A leucine at the end of a helix marks the middle of this site on the target, the divalent-cation tolerance protein CutA from Gemmatimonadetes. It forms a nonpolar patch with residues from a neighbouring helix, bordered by charged side chains and loops. The binder is a nanobody. All structures and binding outcomes here are computed predictions, not laboratory measurements.

Target sequence: MGSREPFRGGARGPAPAPGVCVVFVTGPDRDVLLALGRTLVEERLAACASVLGGVRSVFRWGAAVEEAEEALAILKTTRARLEELTVRIRALHSYDEPEVVAVPAAGGSASYLAWVAGAVADG

Starting binder: QVQLQESGGGLVQPGGSLRLSCAASGTTLSNRWLGWYRQAPGKERELVASIFADDTTFYAESVEGRFTISRDNVKNTLYLQMNSLKPEDTAMYYCRDFGTGSWGQGTQVTVSS

Structure prediction before any mutation:
């Protein structure tokens, strides 16, 4: 939320992603995931949380293929904080196995990636 | 089978207080992620407050500082203490167990002079 600075440095291709991870979390509705995401950001385990409603999920549950209305949260954190983030989601959630999947960022805006890393560095 | 029953709603003047209760049967409320939602006429339900499995709490910005969520494991009851009530708080209030997705039947809160 600070003031914007002009982008500097590499004018070609995105900068390397120094350990940034994008984490996907599904849940029953948008408000639940916003409550979760805000808690994680306040605790500096995630730099930000973006929540989408209107998700239709199709999955196998036992012998059946099921459908559900859900929401999706997209979090950004670092590889260094990922284990702690996952443990914290499990502690906040009543499920035995929360739906948490992380992927490494291949690259991106250097200033943005640095901001992500700084936002979660004081763990 | 989880069953939730809200109570404690009513008519109150602006600035007043109410305490909502949500009694549970078919499960214990300890270590569960629970919440209070509200729905005003013509609007969608919105999360007002939640208590996570480890008792960490969350509040919507519109009620922060005025509402307090808590649970009493002996009485197996979830509470919402609502202080400094405003006309904008008028709604049907529901409790919810996020693990099972169960909802209560709701209790009406009306804030008017």
């Amino acid at each position: 939320m600070g003031s914007r600075e002009p982008f500097r440095g590499g004018a070609r291709g995105p900068a390397p992603a120094p350990g940034v991870c994008v984490v996907f979390v599904t849940g029953p509705d948008r408000d639940v995931l916003l409550a979760l995401g805000r808690t994680l950001v306040e605790e500096r385990l995630a730099a930000c949380a973006s929540v989408l409603g209107g998700v239709r999920s199709v999955f196998r549950w036992g012998a059946a293929v099921e459908e559900a209305e859900e929401a999706l949260a997209i979090l950004k954190t670092t590889r260094a904080r990922l284990e702690e983030l996952t443990v914290r989601i499990r502690a906040l959630h009543s499920y035995d196995e929360p739906e948490v999947v992380a992927v490494p960022a291949a690259g991106g805006s250097a200033s943005y990636l640095a901001w992500v890393a700084g936002a979660v560095a004081d763990g | 089978q989880v069953q939730l029953q809200e109570s404690g709603g009513g008519l109150v003047q602006p600035g007043g207080s109410l305490r909502l209760s949500c009694a549970a049967s078919g499960t214990t409320l300890s270590n569960r992620w629970l919440g209070w939602y509200r729905q005003a006429p013509g609007k969608e339900r919105e999360l007002v407050a939640s208590i996570f499995a480890d008792d960490t709490t969350f509040y919507a910005e519109s009620v922060e500082g005025r509402f307090t969520i808590s649970r009493d494991n002996v009485k197996n009851t979830l509470y919402l203490q609502m202080n400094s009530l405003k006309p904008e708080d008028t709604a049907m209030y529901y409790c919810r167990d996020f693990g099972t997705g169960s909802w209560g039947q709701g209790t009406q809160v009306t804030v008017s002079s």

Residues are numbered sequentially along each chain, not by an antibody scheme. At the start, binder Trp33, Phe52, Phe58 and Phe98 cover the patch formed by target Val32, Ala35, Leu36 and Leu92. At its borders, binder Asp54 forms a salt bridge with target Arg88, and binder Arg96 forms one with target Asp29. Each mutant is made from, and compared with, the best design so far, called the reference.

## Mutant 1: positions 52, 58 and 59

With tryptophan in place of Phe52, tyrosine in place of Phe58 and tryptophan in place of Tyr59, the binder is predicted to bind less avidly. In the reference, binder Phe52 rests on target Ala35, Leu36 and Leu92, binder Phe58 lies against target Ala35 and Arg38, and binder Tyr59 grazes that arginine. The mutant cannot be placed reliably, and no single mutation can be blamed. All are dropped.

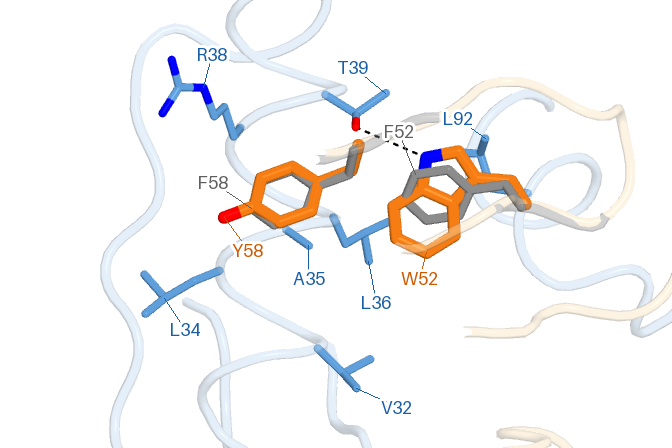
Tryptophan in place of Phe52 and tyrosine in place of Phe58, with old side chains gray, new ones orange, and target residues including Ala35, Arg38 and Leu92 blue. Each close-up shows one of several predicted models, with close polar atoms joined by dashes; the discussion ignores those that don't recur across predictions.

## Mutant 2: position 58

For predicted binding, aspartate in place of Phe58 is beneficial. The ring merely lies against target Arg38, whereas aspartate forms a salt bridge with it and still touches target Ala35. Binder Leu47 also gains contact with target Val32. Pairing the arginine's charge probably serves this edge of the site better than covering it. Asp58 enters the reference.

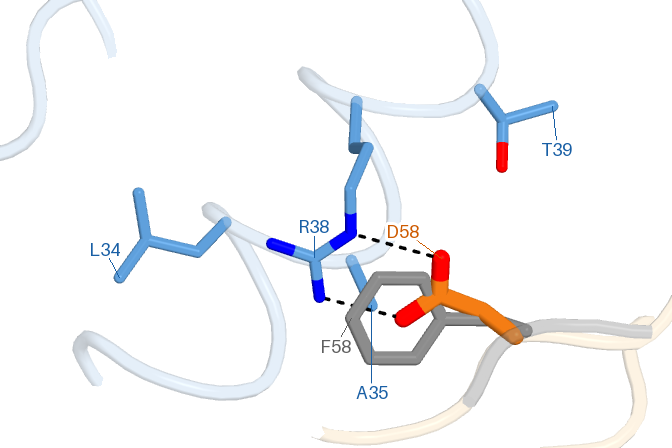
Aspartate in place of Phe58, with target Ala35, Arg38 and Thr39.

## Mutant 3: position 99

Swapped into the reference, asparagine in place of Gly99 leaves modelled binding about the same. Glycine, in CDR3, has no lasting contact with the target, and asparagine only brushes target His93, Ser94 and Tyr95, apparently too lightly to matter. The reference keeps glycine.

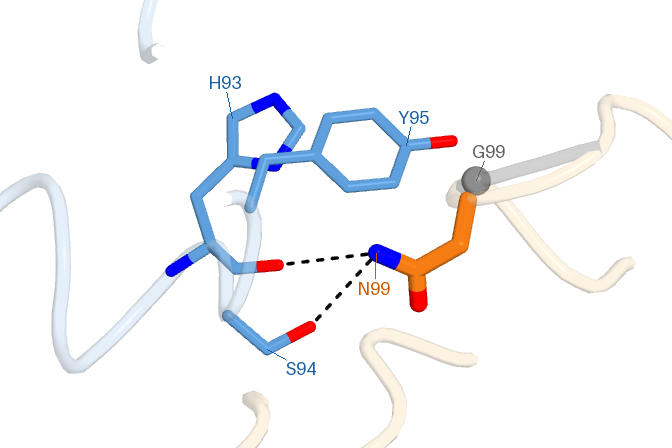
Asparagine in place of Gly99, with target His93, Ser94 and Tyr95.

## Mutant 4: positions 50, 53 and 99

With threonine in place of Ser50, lysine in place of Ala53 and asparagine in place of Gly99, the binder ends up binding far better in the prediction. Threonine, like serine, only skims target Ala35. Lysine keeps alanine's backbone hydrogen bond to target Leu92 and exchanges contact with target Ser94 for hydrogen bonds to the backbone of target Arg90 and His93. Asparagine now rests on target Ser94 and bonds to its backbone.

Elsewhere, binder Trp33 reaches target Ser94, binder Asp58 comes near the like-charged target Glu42, and binder Tyr37 and Leu47 lose their hydrogen bonds to target Asp29 and Asp31. The new bonds plausibly outweigh these losses, though this mutant cannot apportion credit. All three mutations are carried forward.

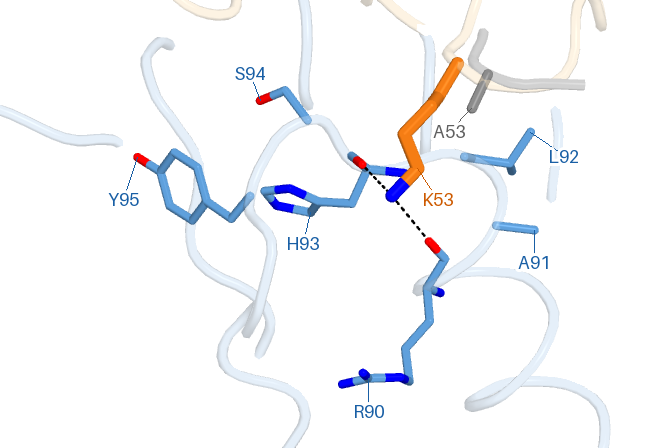
Lysine in place of Ala53, with target Arg90, Leu92, His93 and Ser94.

## Mutant 5: position 53

With threonine in place of Lys53, the binder is expected to bind less avidly. Threonine hydrogen-bonds to the backbone of target Leu92 and His93 but misses target Arg90. Binder Tyr37 and Leu47 recover their hydrogen bonds, while binder Trp33 loses target Leu36. Lysine's reach and positive charge may suit the exposed carbonyl oxygens at the end of this helix. Lysine stays.

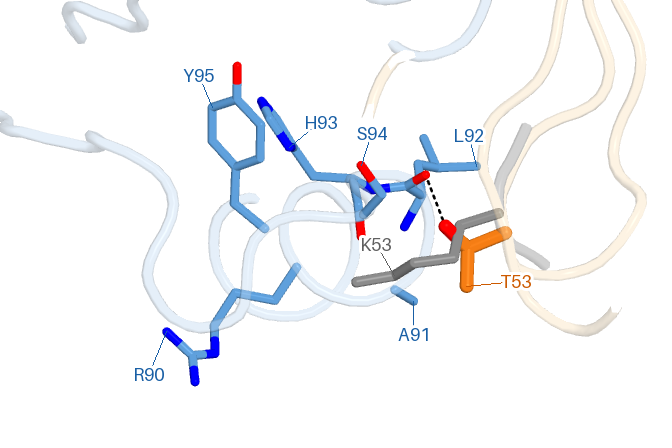
Threonine in place of Lys53, with target Arg90, Leu92 and His93.

## Mutant 6: position 33

For computed binding, serine in place of Trp33 is detrimental. From CDR1, tryptophan spans target Val32, Leu36, His93 and Ser94. Serine keeps only the last of these and adds a hydrogen bond to the backbone of target Leu92, which seems not to repay the loss of a nonpolar side chain. The reference is unchanged.

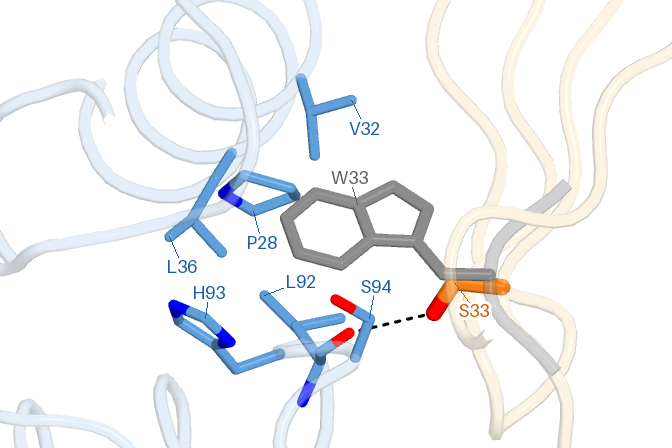
Serine in place of Trp33, with target Val32, Leu36, Leu92 and Ser94.

## Mutant 7: position 53

Introduced into the reference, histidine in place of Lys53 greatly impairs predicted binding. The backbone bond to target Leu92 survives, but the bonds to target Arg90 and His93 disappear. Contacts elsewhere shift as they do with threonine, so the larger penalty may reflect histidine's failure to engage the target backbone with its side chain. The mutation is dropped.

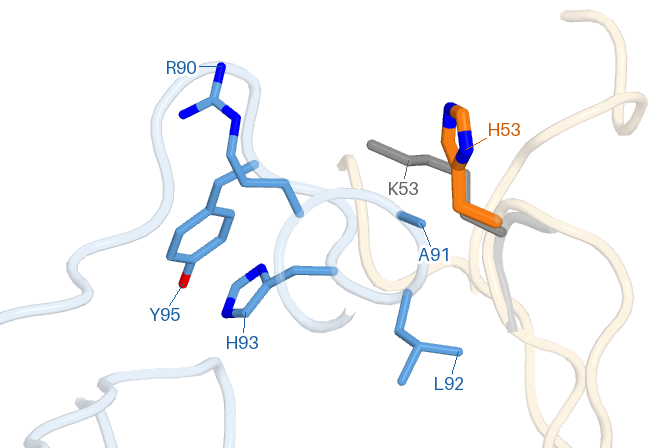
Histidine in place of Lys53, with target Arg90, Leu92 and His93.

## Mutant 8: position 56

As for phenylalanine in place of Thr56, modelled binding ends up far worse. Threonine hydrogen-bonds to target Arg88 and sits against target Leu92. Phenylalanine cannot make that bond and may be too bulky, but the mutant has no dependable pose in which to check this. Threonine stays.

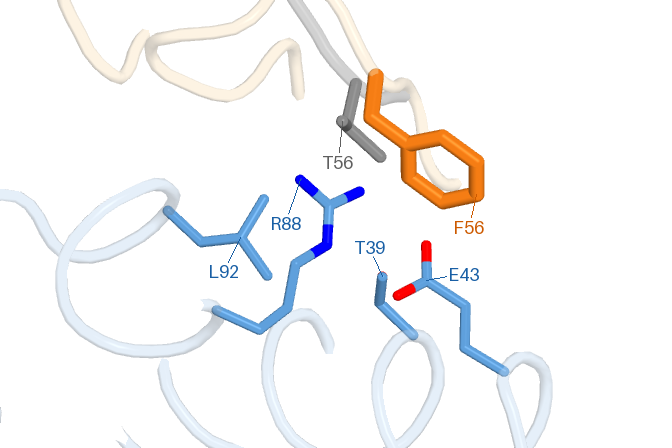
Phenylalanine in place of Thr56, with target Thr39, Arg88 and Leu92.

## Mutant 9: position 52

With asparagine in place of Phe52, the binder is predicted to bind much less avidly. Phenylalanine covers target Ala35, Leu36 and Leu92, across both helices. The mutant's placement is uncertain, but a small polar amide is probably a poor partner for these hydrocarbon side chains. The reference keeps its ring.

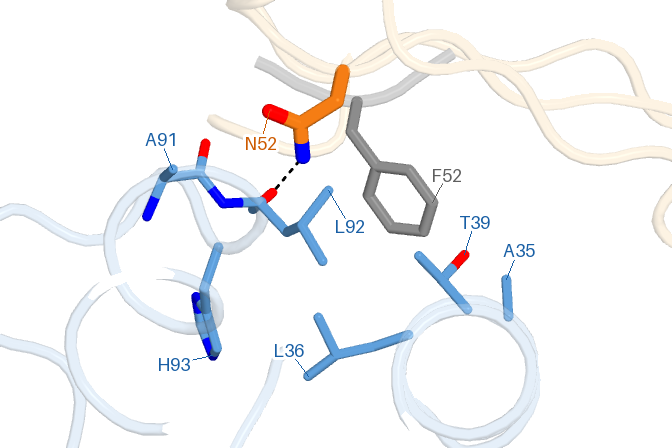
Asparagine in place of Phe52, with target Ala35, Leu36 and Leu92.

## Mutant 10: positions 52, 53 and 96

Together, tyrosine in place of Phe52, arginine in place of Lys53 and tryptophan in place of Arg96 are highly detrimental to predicted binding. The original residues supply the central nonpolar contact, the bonds to the helix end and the salt bridge with target Asp29. No trustworthy pose emerges, and the effects cannot be separated. None of the mutations is kept.

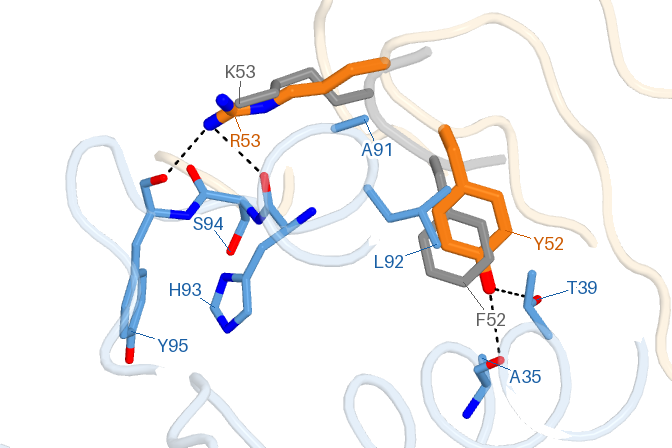
Arginine in place of Lys53 and tyrosine in place of Phe52, with target Ala35, Leu92 and His93.

## Mutant 11: position 33

Swapped into the reference, phenylalanine in place of Trp33 sharply impairs computed binding. The smaller ring keeps target Val32, His93 and Ser94 but loses target Leu36, and binder Asn99 no longer rests on target Ser94. These modest changes do not explain why it fares worse than serine. The reference stands.

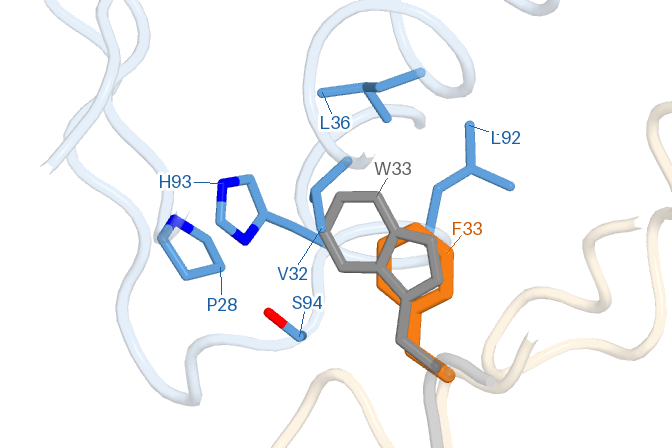
Phenylalanine in place of Trp33, with target Val32, Leu36, His93 and Ser94.

## Mutant 12: position 52

As for glutamate in place of Phe52, the binder is expected to end up binding far worse. No reliable arrangement with the target is found. Burying a charge where the ring meets target Ala35, Leu36 and Leu92 would probably be costly, in line with the asparagine result. Phenylalanine stays.

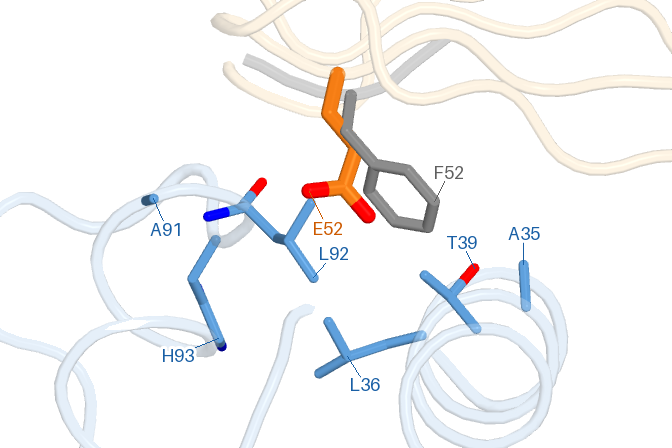
Glutamate in place of Phe52, laid onto the reference's pose, with target Ala35, Leu36 and Leu92.

## Mutant 13: position 33

With valine in place of Trp33, the prediction is that the binder may well bind more avidly. Valine gives up target Val32, Leu36 and His93, retaining only target Ser94, while binder Phe98 gains contact with target Asp29. A compact nonpolar residue might let neighbouring loops settle in a way that neither polar serine nor the rings allow, but the contacts alone do not explain the ranking. Val33 joins the reference.

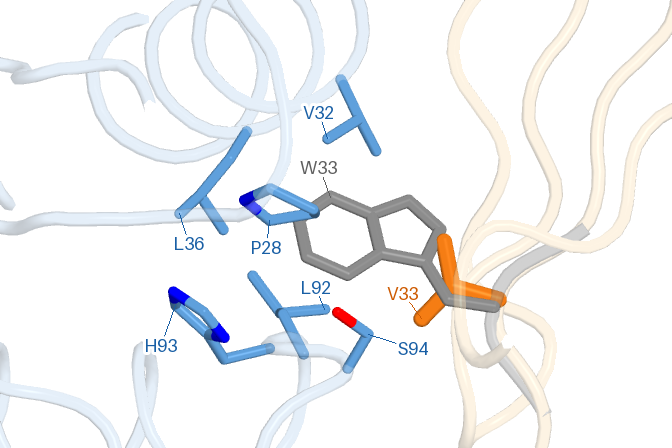
Valine in place of Trp33, with target Val32, Leu36, His93 and Ser94.

## Mutant 14: position 53

For modelled binding, alanine in place of Lys53 is strongly detrimental. Alanine touches target Ser94 and makes a backbone bond to target Leu92, but lysine's bonds to target Arg90 and His93 vanish. Binder Asn99 also loses its bond to target Ser94. This reversal isolates lysine as a major contributor, and the reference keeps it.

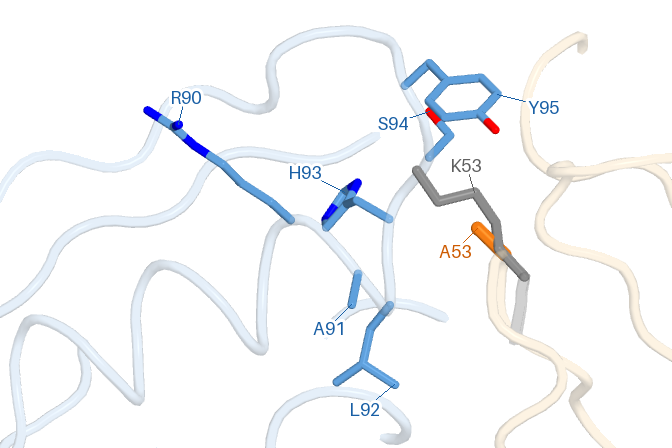
Alanine in place of Lys53, with target Arg90, Leu92, His93 and Ser94.

## Mutant 15: position 99

Placed in the reference, proline in place of Asn99 impairs predicted binding. Asparagine lies against target Ser94 and bonds to its backbone, whereas proline makes no persistent contact. Proline cannot donate a hydrogen bond and also restricts the loop's shape, and either could matter. Asparagine stays.

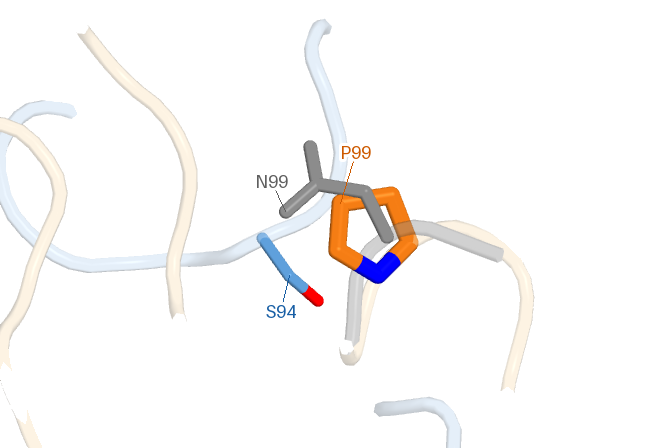
Proline in place of Asn99, with target Ser94.

## Mutant 16: position 56

As for tyrosine in place of Thr56, computed binding ends up far worse. The ring lies against target Thr39, abandoning threonine's bond to target Arg88 and its contact with target Leu92. Binder Thr50 also loses target Ala35. Together with the phenylalanine result, this suggests that a large ring fits poorly here. The mutation is dropped.

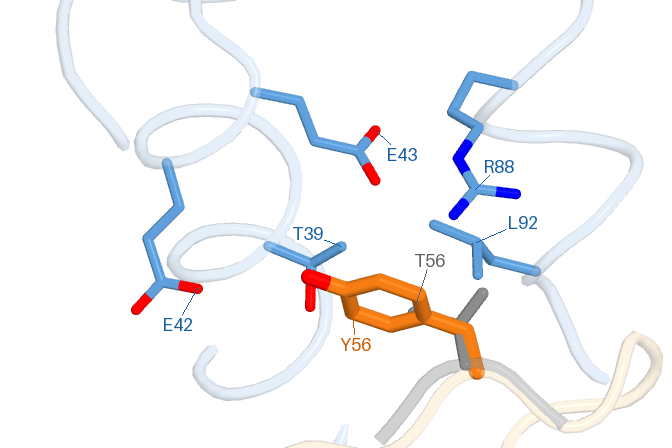
Tyrosine in place of Thr56, with target Thr39, Arg88 and Leu92.

## Mutant 17: positions 53, 57 and 58

With methionine in place of Lys53, serine in place of Thr57 and histidine in place of Asp58, the binder is predicted to bind far less avidly. Methionine touches target Ser94 but lacks lysine's bonds to the target backbone. Serine loses a faint contact with target Thr39, and histidine replaces the salt bridge to target Arg38 with a hydrogen bond. The lost charges are plausible causes, though their shares are unknown. The reference is unchanged.

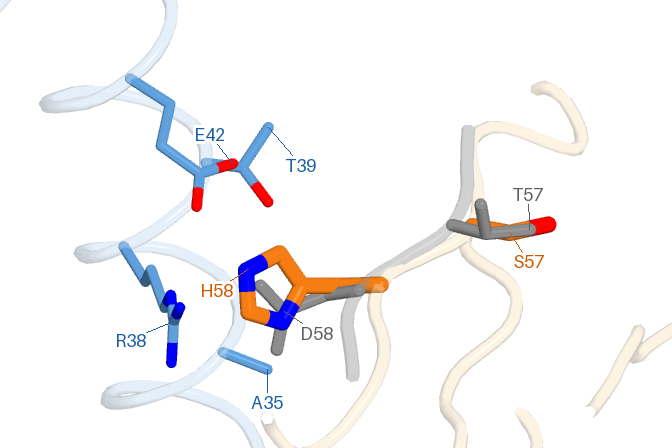
Histidine in place of Asp58 and serine in place of Thr57, with target Arg38, Thr39 and Glu42.

## What the predictions favor

The best design overall is mutant 13, which carries Val33, Thr50, Lys53, Asp58 and Asn99. It is predicted to bind far better than the starting binder, and its interface is modelled with confidence.

Final binder: QVQLQESGGGLVQPGGSLRLSCAASGTTLSNRVLGWYRQAPGKERELVATIFKDDTTDYAESVEGRFTISRDNVKNTLYLQMNSLKPEDTAMYYCRDFNTGSWGQGTQVTVSS

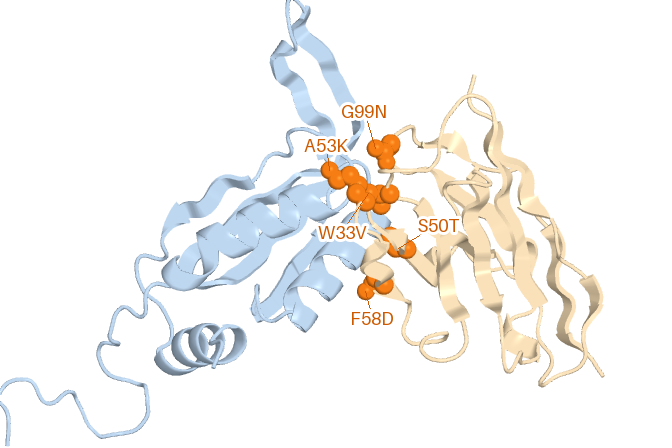
The whole final complex, with the target pale blue, the binder pale orange and the side chains that differ from the start as orange spheres.

The predictions favor an interface carried mainly by CDR2. Binder Phe52 covers the nonpolar patch around target Leu92, and binder Lys53 extends a long, positive hydrogen-bond donor to the backbone at the helix end. Binder Asp58 pairs with target Arg38, while the small, polar binder Thr56 bonds to target Arg88.

Beside target Ser94, the predictions favor a compact valine at binder position 33, and asparagine over proline at 99, although asparagine alone shows no gain over glycine. Binder Thr50 touches target Ala35, and binder Asp54 and Arg96 keep their salt bridges, but none of these is tested on its own.

On the binder, the choices to avoid are polar or charged residues at 52, aromatic rings at 56, serine or phenylalanine at 33, proline at 99, and replacements at 53 that give up the bond to the backbone of target Arg90.